# Sequential mutation of a five-helix minibinder against NusA from the Asgard group

A phenylalanine on a surface helix is the most distinctive feature of this site on transcription elongation factor NusA (Asgard group). It offers a broad aromatic face, with nonpolar neighbors on one side and lysines on the other. Nothing here was measured: the structures and the binding effects alike are computational predictions.

Target sequence: MRTVMKLPICVFCAQTGMLCKDCKTKLASGEIDQIDVEIAKEAVKFEKNNPTASDVVILETIKRPNRILIKVNPGDKKELTGDGKSLAQRLEERLGKKVIFFEKGTEKRTLIDIAFKPAIITGINTVFLPLRSAKPGKSSIEEETVIVLDKEEESKLPEPVKDVKKLVKKLTDEEIRVQFR

Starting binder (92 residues): SRAEEIFRIALEVLRRIGLSEEELEDFRRNRERYLEEAREYKALDPEEKRKKREELPEEERDKVQVLGGVMSFAEDGNEEEFEKLKRKYLNN

The predicted pose of the binder on its target:
Amino acid sequence: MRTVMKLPICVFCAQTGMLCKDCKTKLASGEIDQIDVEIAKEAVKFEKNNPTASDVVILETIKRPNRILIKVNPGDKKELTGDGKSLAQRLEERLGKKVIFFEKGTEKRTLIDIAFKPAIITGINTVFLPLRSAKPGKSSIEEETVIVLDKEEESKLPEPVKDVKKLVKKLTDEEIRVQFR
Amino acid sequence: SRAEEIFRIALEVLRRIGLSEEELEDFRRNRERYLEEAREYKALDPEEKRKKREELPEEERDKVQVLGGVMSFAEDGNEEEFEKLKRKYLNN
């Protein structure tokens, strides 16, 4: 039996483009927003020509001022490439924002690269810092991840560095320090 | 009839979703059962609907959800919206 991609609105609404009362209520309450509706509508259209996408699960949609990051299950990203335009390309045309899919379980380095795009990271360093006061049963050394970029890359950040750091914390559960050299 | 229109719209929506001819024939063959299930589903509140979707056999989820959606527009929505569905799915 064929299933439809798992979406934030019901299959009827995604297919018809007409929101039922329940989905209108979700929209009005803020449980979903218009971006979620547009993603679902395009996903259903994409699936018609790319039937292996029916098994894809959208786990989370992270909406940023300049782009949208969509988390899917491991192995799902390849099903969204398609034979022609990818789902990401279709969504970019519909929404006017950059759209990036990533999989649950993606390596930290890759997630950090995604968070900084289109700025290019030149280095990722682990710095070991002694704690000012060691507590019983705890390590006296703290690890710190330092992300290094060239100075000209600061203007290429998708949002202020403070917000990029928050996104990295959300994606990797890691606090980072950023240096422009 | 209105019931026949509801069922035919739902059938076409399901076809466009990508249900196989075998699945569509099951939907046709079991029309009265699906109409009853869809009406029960439509009467549930949103949280009950979510739980019901999880309980339904996977092969029935789209059928019940789509049929319930069409019913909602036909019975609880305004006439203009239902006419829009008819034009889109019944070639009118």

The phenylalanine is target F12. Around it lay V11, Q15 and T16 on the same helix, the M18–C20 loop, K21, D22 and K24 beyond it, and the M1–V4 strand of loop at the opposite edge. In the starting binder, V70, F73 and L85 rested against F12, and I17 lay against V11 and Q15. K49 formed a salt bridge with D22, and E81 formed one with K24.

Each candidate below was built from the parent, meaning the best design up to that point.

## 1. E to Q at position 55, V to I at 70, S to D at 72

If these three mutations are made together, binding to the target is likely to be much better, and the candidate became the parent. On helix 4, I70 kept V70's place against F12. S72 had made no steady contact, whereas the side chain of D72 hydrogen-bonded to the backbone of K21. Nearby, D76 gained a salt bridge with K21. Position 55, on helix 3, touched nothing before or after. A negative charge probably suits the surroundings of K21, though the mutations were not separated.

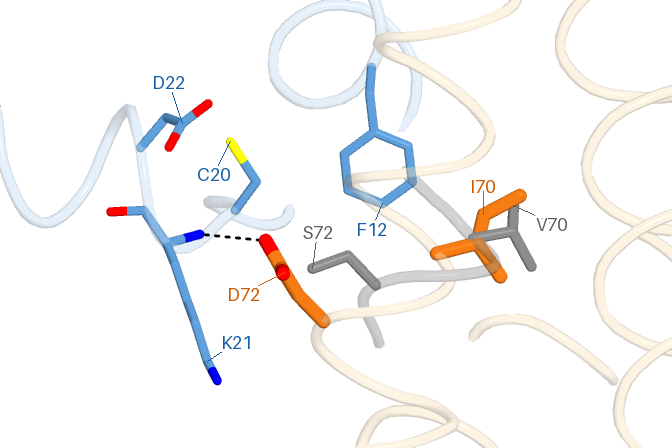
S to D at position 72 and V to I at 70, with the old side chains gray, the new ones orange and target residues F12, C20, K21 and D22 blue. In every panel, a dashed line is a polar contact in that particular model; the text follows the consensus of the predictions, so the two can differ.

## 2. Y to W at position 41, Q to G at 65, V to E at 66

The affinity of this triple variant, set against the parent, was predicted to come out far behind, so the parent stayed. In the parent, Y41 on helix 2 lightly touched D22. On helix 4, Q65 brushed C10, V11 and F12, while V66 lay against F12. The candidate had no reliable predicted placement, so its new contacts cannot be read. One plausible reason is that E66 would set a charge against the aromatic F12.

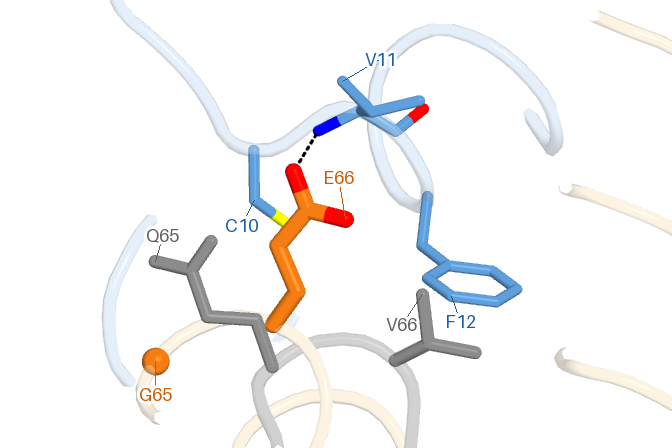
V to E at position 66 and Q to G at 65, near target residues C10, V11 and F12.

## 3. Y to E at position 41, E to R at 81

All told, the double variant was predicted to bind the target much more weakly, and the parent was kept. Y41 had only grazed D22, and E81, on helix 5, had rested against M18. No dependable placement emerged for the candidate. Charge may have been the difficulty, since E41 would bring a negative group toward the acidic D22.

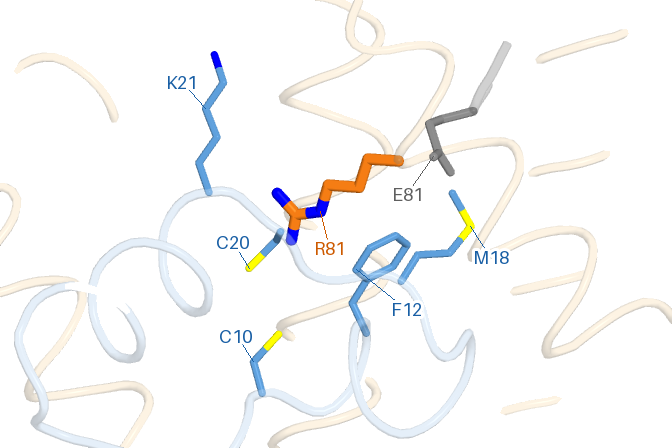
E to R at position 81, with the variant laid onto the parent's pose, near target residues C10, F12, M18, C20 and K21.

## 4. V to I at position 13, D to E at 62

It is the double variant whose binding is assessed here, and that binding was predicted to be far weaker than the parent's; the parent was unchanged. V13, on helix 1, had sat against Q15. D62, on helix 4, had paired with R2 in a salt bridge and lain against V11. Both mutations are conservative, each adding a single carbon, and the candidate's placement was unreliable. The contacts do not explain so large a drop.

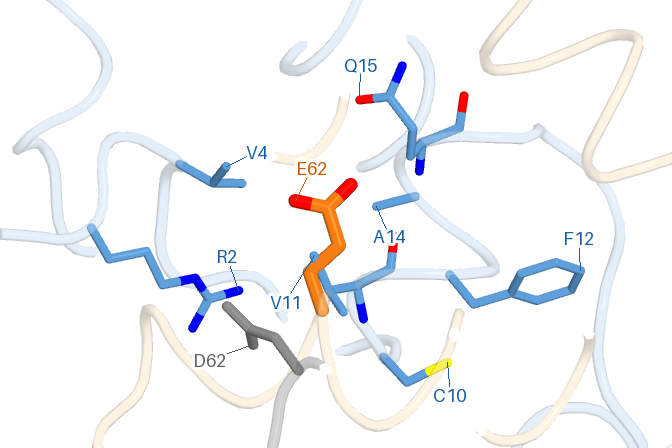
D to E at position 62, with the variant laid onto the parent's pose, near target residues R2, V4, C10, V11, F12, A14 and Q15.

## 5. D to E at position 62, Q to M at 65, K to R at 88

Within the binder, this triple change was predicted to leave affinity for the target about the same, so the parent was retained. E62 lost the salt bridge and only skimmed R2, V4 and V11. M65 settled against C10, where Q65 had made light contact. On helix 5, R88 kept K88's side-chain hydrogen bond to the backbone of T16, while L85 lost its contact with T16. The nonpolar methionine may have offset the weakened pairing at 62.

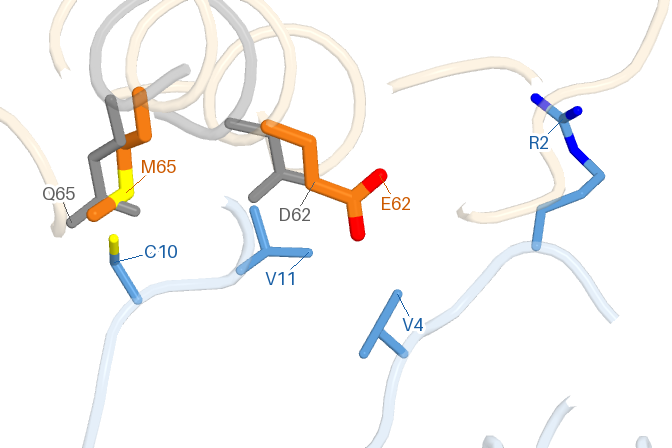
D to E at position 62 and Q to M at 65, near target residues R2, V4, C10 and V11.

## 6. I to R at position 17, F to K at 73, L to F at 85

If these mutations are made, binding to the target is likely to be much poorer, and the parent stood. I17 had rested against V11 and Q15, with its own backbone hydrogen-bonded to T3; F73 and L85 had covered F12 and M18. The candidate took a different pose. There R17 bonded to T52 and E79 but sat close to the like-charged K78, K73 reached the backbone of K48, and F85 lay on P51. Charged side chains at 17 and 73 were probably poor partners for the nonpolar surface around F12.

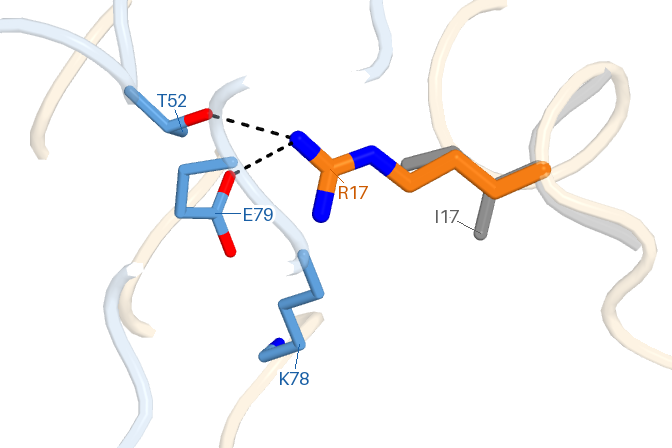
I to R at position 17, with the old binder laid onto the new pose, near target residues T52, K78 and E79.

## 7. R to W at position 16, E to K at 58

The affinity of the double variant, set against the parent, was predicted to come out about even, and the parent was not replaced. W16, on helix 1, touched Q15 and K48 only lightly, much as R16 had touched Q15. On helix 4, E58 had formed a salt bridge with R2. K58 instead lay against T3 and V4, and its side chain hydrogen-bonded to the backbones of V4 and S54. Those new bonds may have compensated for the lost charge pairing.

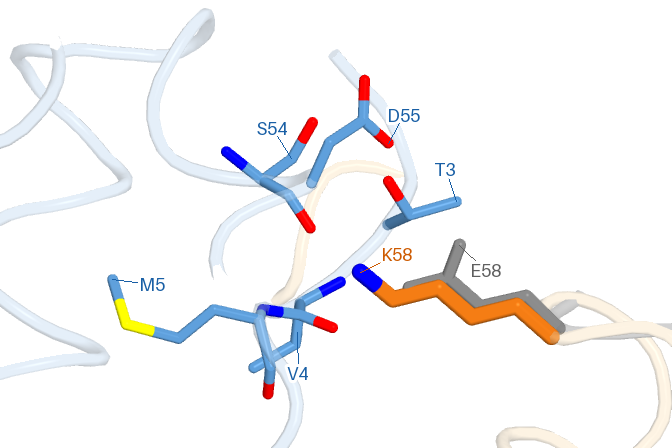
E to K at position 58, with the old binder laid onto the new pose, near target residues T3, V4, M5, S54 and D55.

## 8. Q to K at position 65, D to L at 72

All told, the double variant was predicted to bind the target far more weakly, and the parent remained. Q65 had brushed C10, V11 and F12, and D72 had held the backbone of K21 through its side chain. The candidate could not be placed with confidence. Leucine cannot form that side-chain hydrogen bond, a likely part of the loss, although K65 may also have contributed.

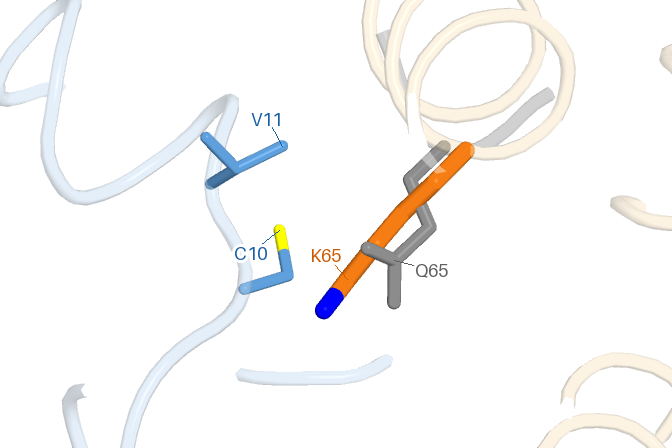
Q to K at position 65, with the variant laid onto the parent's pose, near target residues C10 and V11.

## 9. I to A at position 17, G to A at 69, Y to F at 89

It is this triple variant whose binding is assessed here, and it was predicted to be far weaker than the parent's, which was carried on. I17 had filled space against V11 and Q15, G69 on helix 4 had lightly met F12 and C20, and the side chain of Y89 on helix 5 had hydrogen-bonded to the backbone of Q15. The new placement was uncertain. Alanine is much smaller than isoleucine, which probably left V11 less well covered.

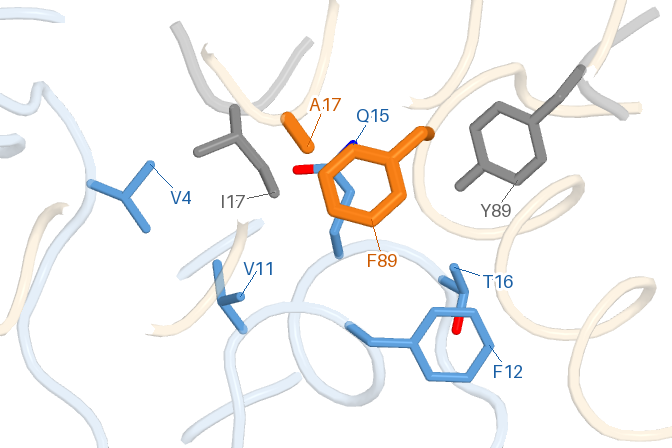
I to A at position 17 and Y to F at 89, with the variant laid onto the parent's pose, near target residues V4, V11, F12, Q15 and T16.

## 10. V to F at position 66, D to S at 72, D to V at 76

Within the binder, this triple change was predicted to decrease affinity for the target greatly, so the parent held. V66 had lain against F12. D72 had bonded to the backbone of K21, and D76 had formed a salt bridge with the same lysine. No trustworthy pose was found for the candidate. Removing two negative charges beside K21 is the likeliest reason, though F66 was never tested alone.

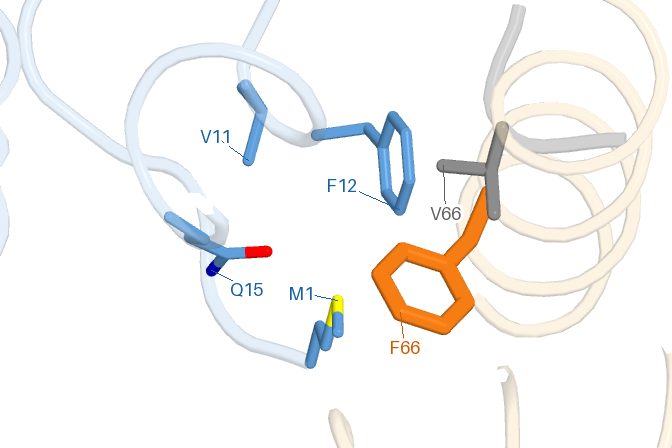
V to F at position 66, near target residues M1, V11, F12 and Q15.

## 11. D to V at position 62, Q to L at 65

If both mutations are made, binding to the target is likely to be better, and this candidate became the new parent. V62 gave up the salt bridge with R2 and touched V11 only lightly, while L65 rested firmly against V11. Nearby, E58 reached T3 and hydrogen-bonded through its side chain to the backbone of V4, and K42 no longer crowded the like-charged K21. A nonpolar pair probably matches V11 better, but the two were not tested apart.

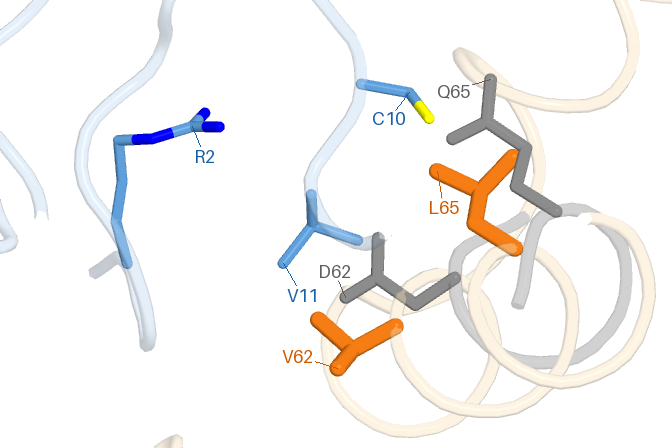
D to V at position 62 and Q to L at 65, near target residues R2, C10 and V11.

## 12. I to H at position 17, I to F at 70, L to T at 85

The affinity of this triple variant, set against the parent, was predicted to come out far behind, and the parent was kept. I17 had lain against V11 and Q15, I70 against F12, and L85 against F12, T16 and M18. The candidate's position was left unresolved. Histidine and threonine are more polar than the residues they replaced, which probably suited this nonpolar patch poorly.

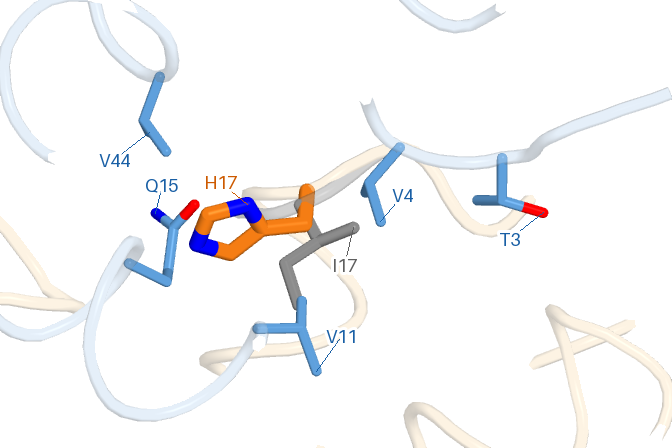
I to H at position 17, with the variant laid onto the parent's pose, near target residues T3, V4, V11, Q15 and V44.

## 13. I to T at position 17, L to Q at 19, E to I at 81

All told, the triple variant was predicted to bind the target much more weakly, leaving the parent in place. T17 still met V4 and V11 but lost Q15. Q19, in a loop, gained a side-chain hydrogen bond to the backbone of T3, and Y41 gained one to D22. I81 stayed against M18, as E81 had. Against these gains, L65 lost V11, E58 lost T3 and K84 lost M18. The smaller, more polar threonine probably anchored helix 1 less well.

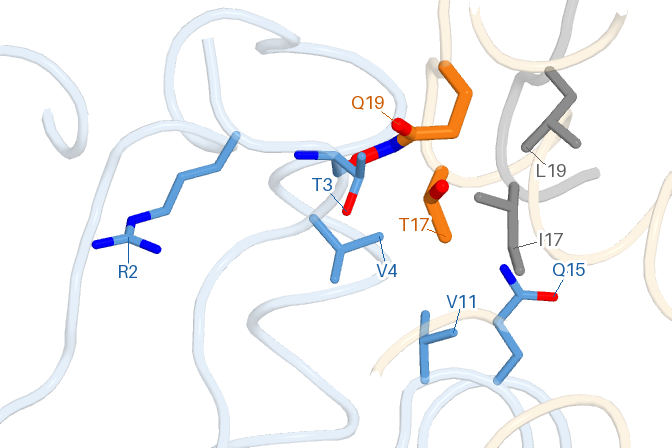
I to T at position 17 and L to Q at 19, near target residues R2, T3, V4, V11 and Q15.

## 14. E to P at position 23, E to I at 37, K to M at 63

It is this triple variant whose binding is assessed here, and it was predicted to be stronger than the parent's, so it became the parent. None of the three positions, two on helix 2 and one on helix 4, steadily touched the target before or after. The only listed change at the interface was a loss, K84 moving off M18. The contacts therefore do not explain the gain.

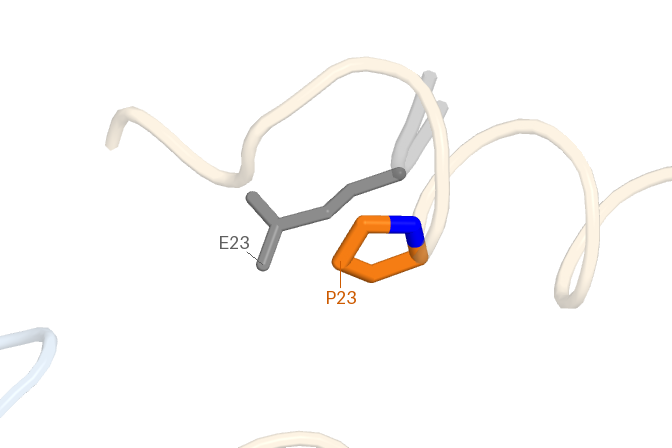
E to P at position 23, where no target residue is close enough to be drawn.

## 15. Y to F at position 41, E to I at 58, K to V at 88

Within the binder, this triple change was predicted to decrease affinity for the target greatly, and the parent was not displaced. E58 had lain against R2 and T3, with its side chain bonded to the backbone of T3; I58 merely grazed T3. V88 lost K88's bond to the backbone of T16, and F41 lost its touch on D22. V66 gained F12, and V13 gained T16. Isoleucine and valine side chains cannot form hydrogen bonds, a likely reason for the decline.

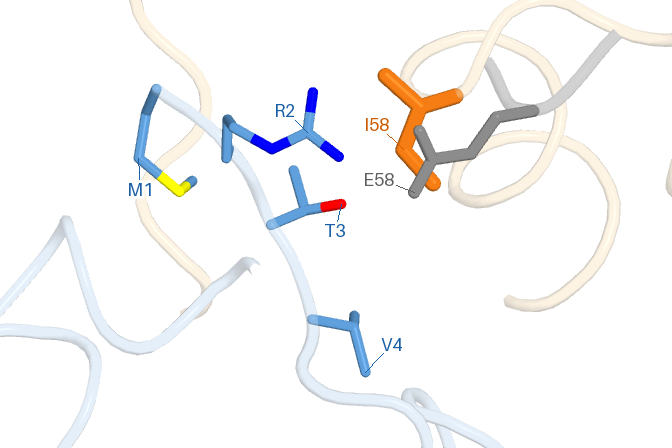
E to I at position 58, near target residues M1, R2, T3 and V4.

## The resulting design

The best design overall was the parent left standing after the last comparison, the one carrying P23, I37 and M63. It was predicted to bind far better than the starting binder.

Final binder: SRAEEIFRIALEVLRRIGLSEEPLEDFRRNRERYLEIAREYKALDPEEKRKKREQLPEEERVMVLVLGGIMDFAEDGNEEEFEKLKRKYLNN

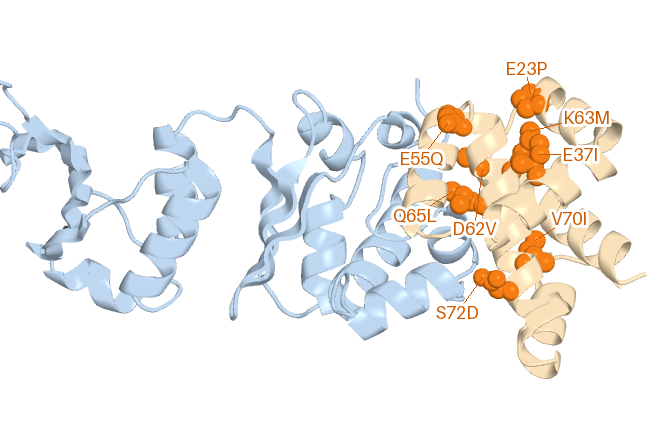
The whole final complex, with the target pale blue, the binder pale orange and the side chains that differ from the start shown as orange spheres.

## What this target wants from a binder

The predictions favor a nonpolar core over V11, F12 and M18, built from I17, L65, I70, F73 and L85. Position 17 looked especially demanding: arginine, alanine, histidine and threonine all appeared in much weaker candidates, though never alone. At 65, leucine came with a gain and methionine held even, while glycine and lysine came with losses.

Beside K21, they favor aspartate at 72 and 76; candidates lacking these charges fell far behind, always with other mutations present. At the loop edge, position 58 seems to need a side chain that can hydrogen-bond, since lysine held even where isoleucine accompanied a large loss. Position 88 followed the same pattern, with lysine or arginine preferable to valine.

What to avoid is charge facing F12, polar or undersized replacements at 17, and loss of the acidic pair near K21. Position 62 remains less certain: valine came with a gain, but glutamate was found in both an even candidate and a much weaker one. The gain from mutations away from the interface is a reminder that contacts alone do not account for every prediction.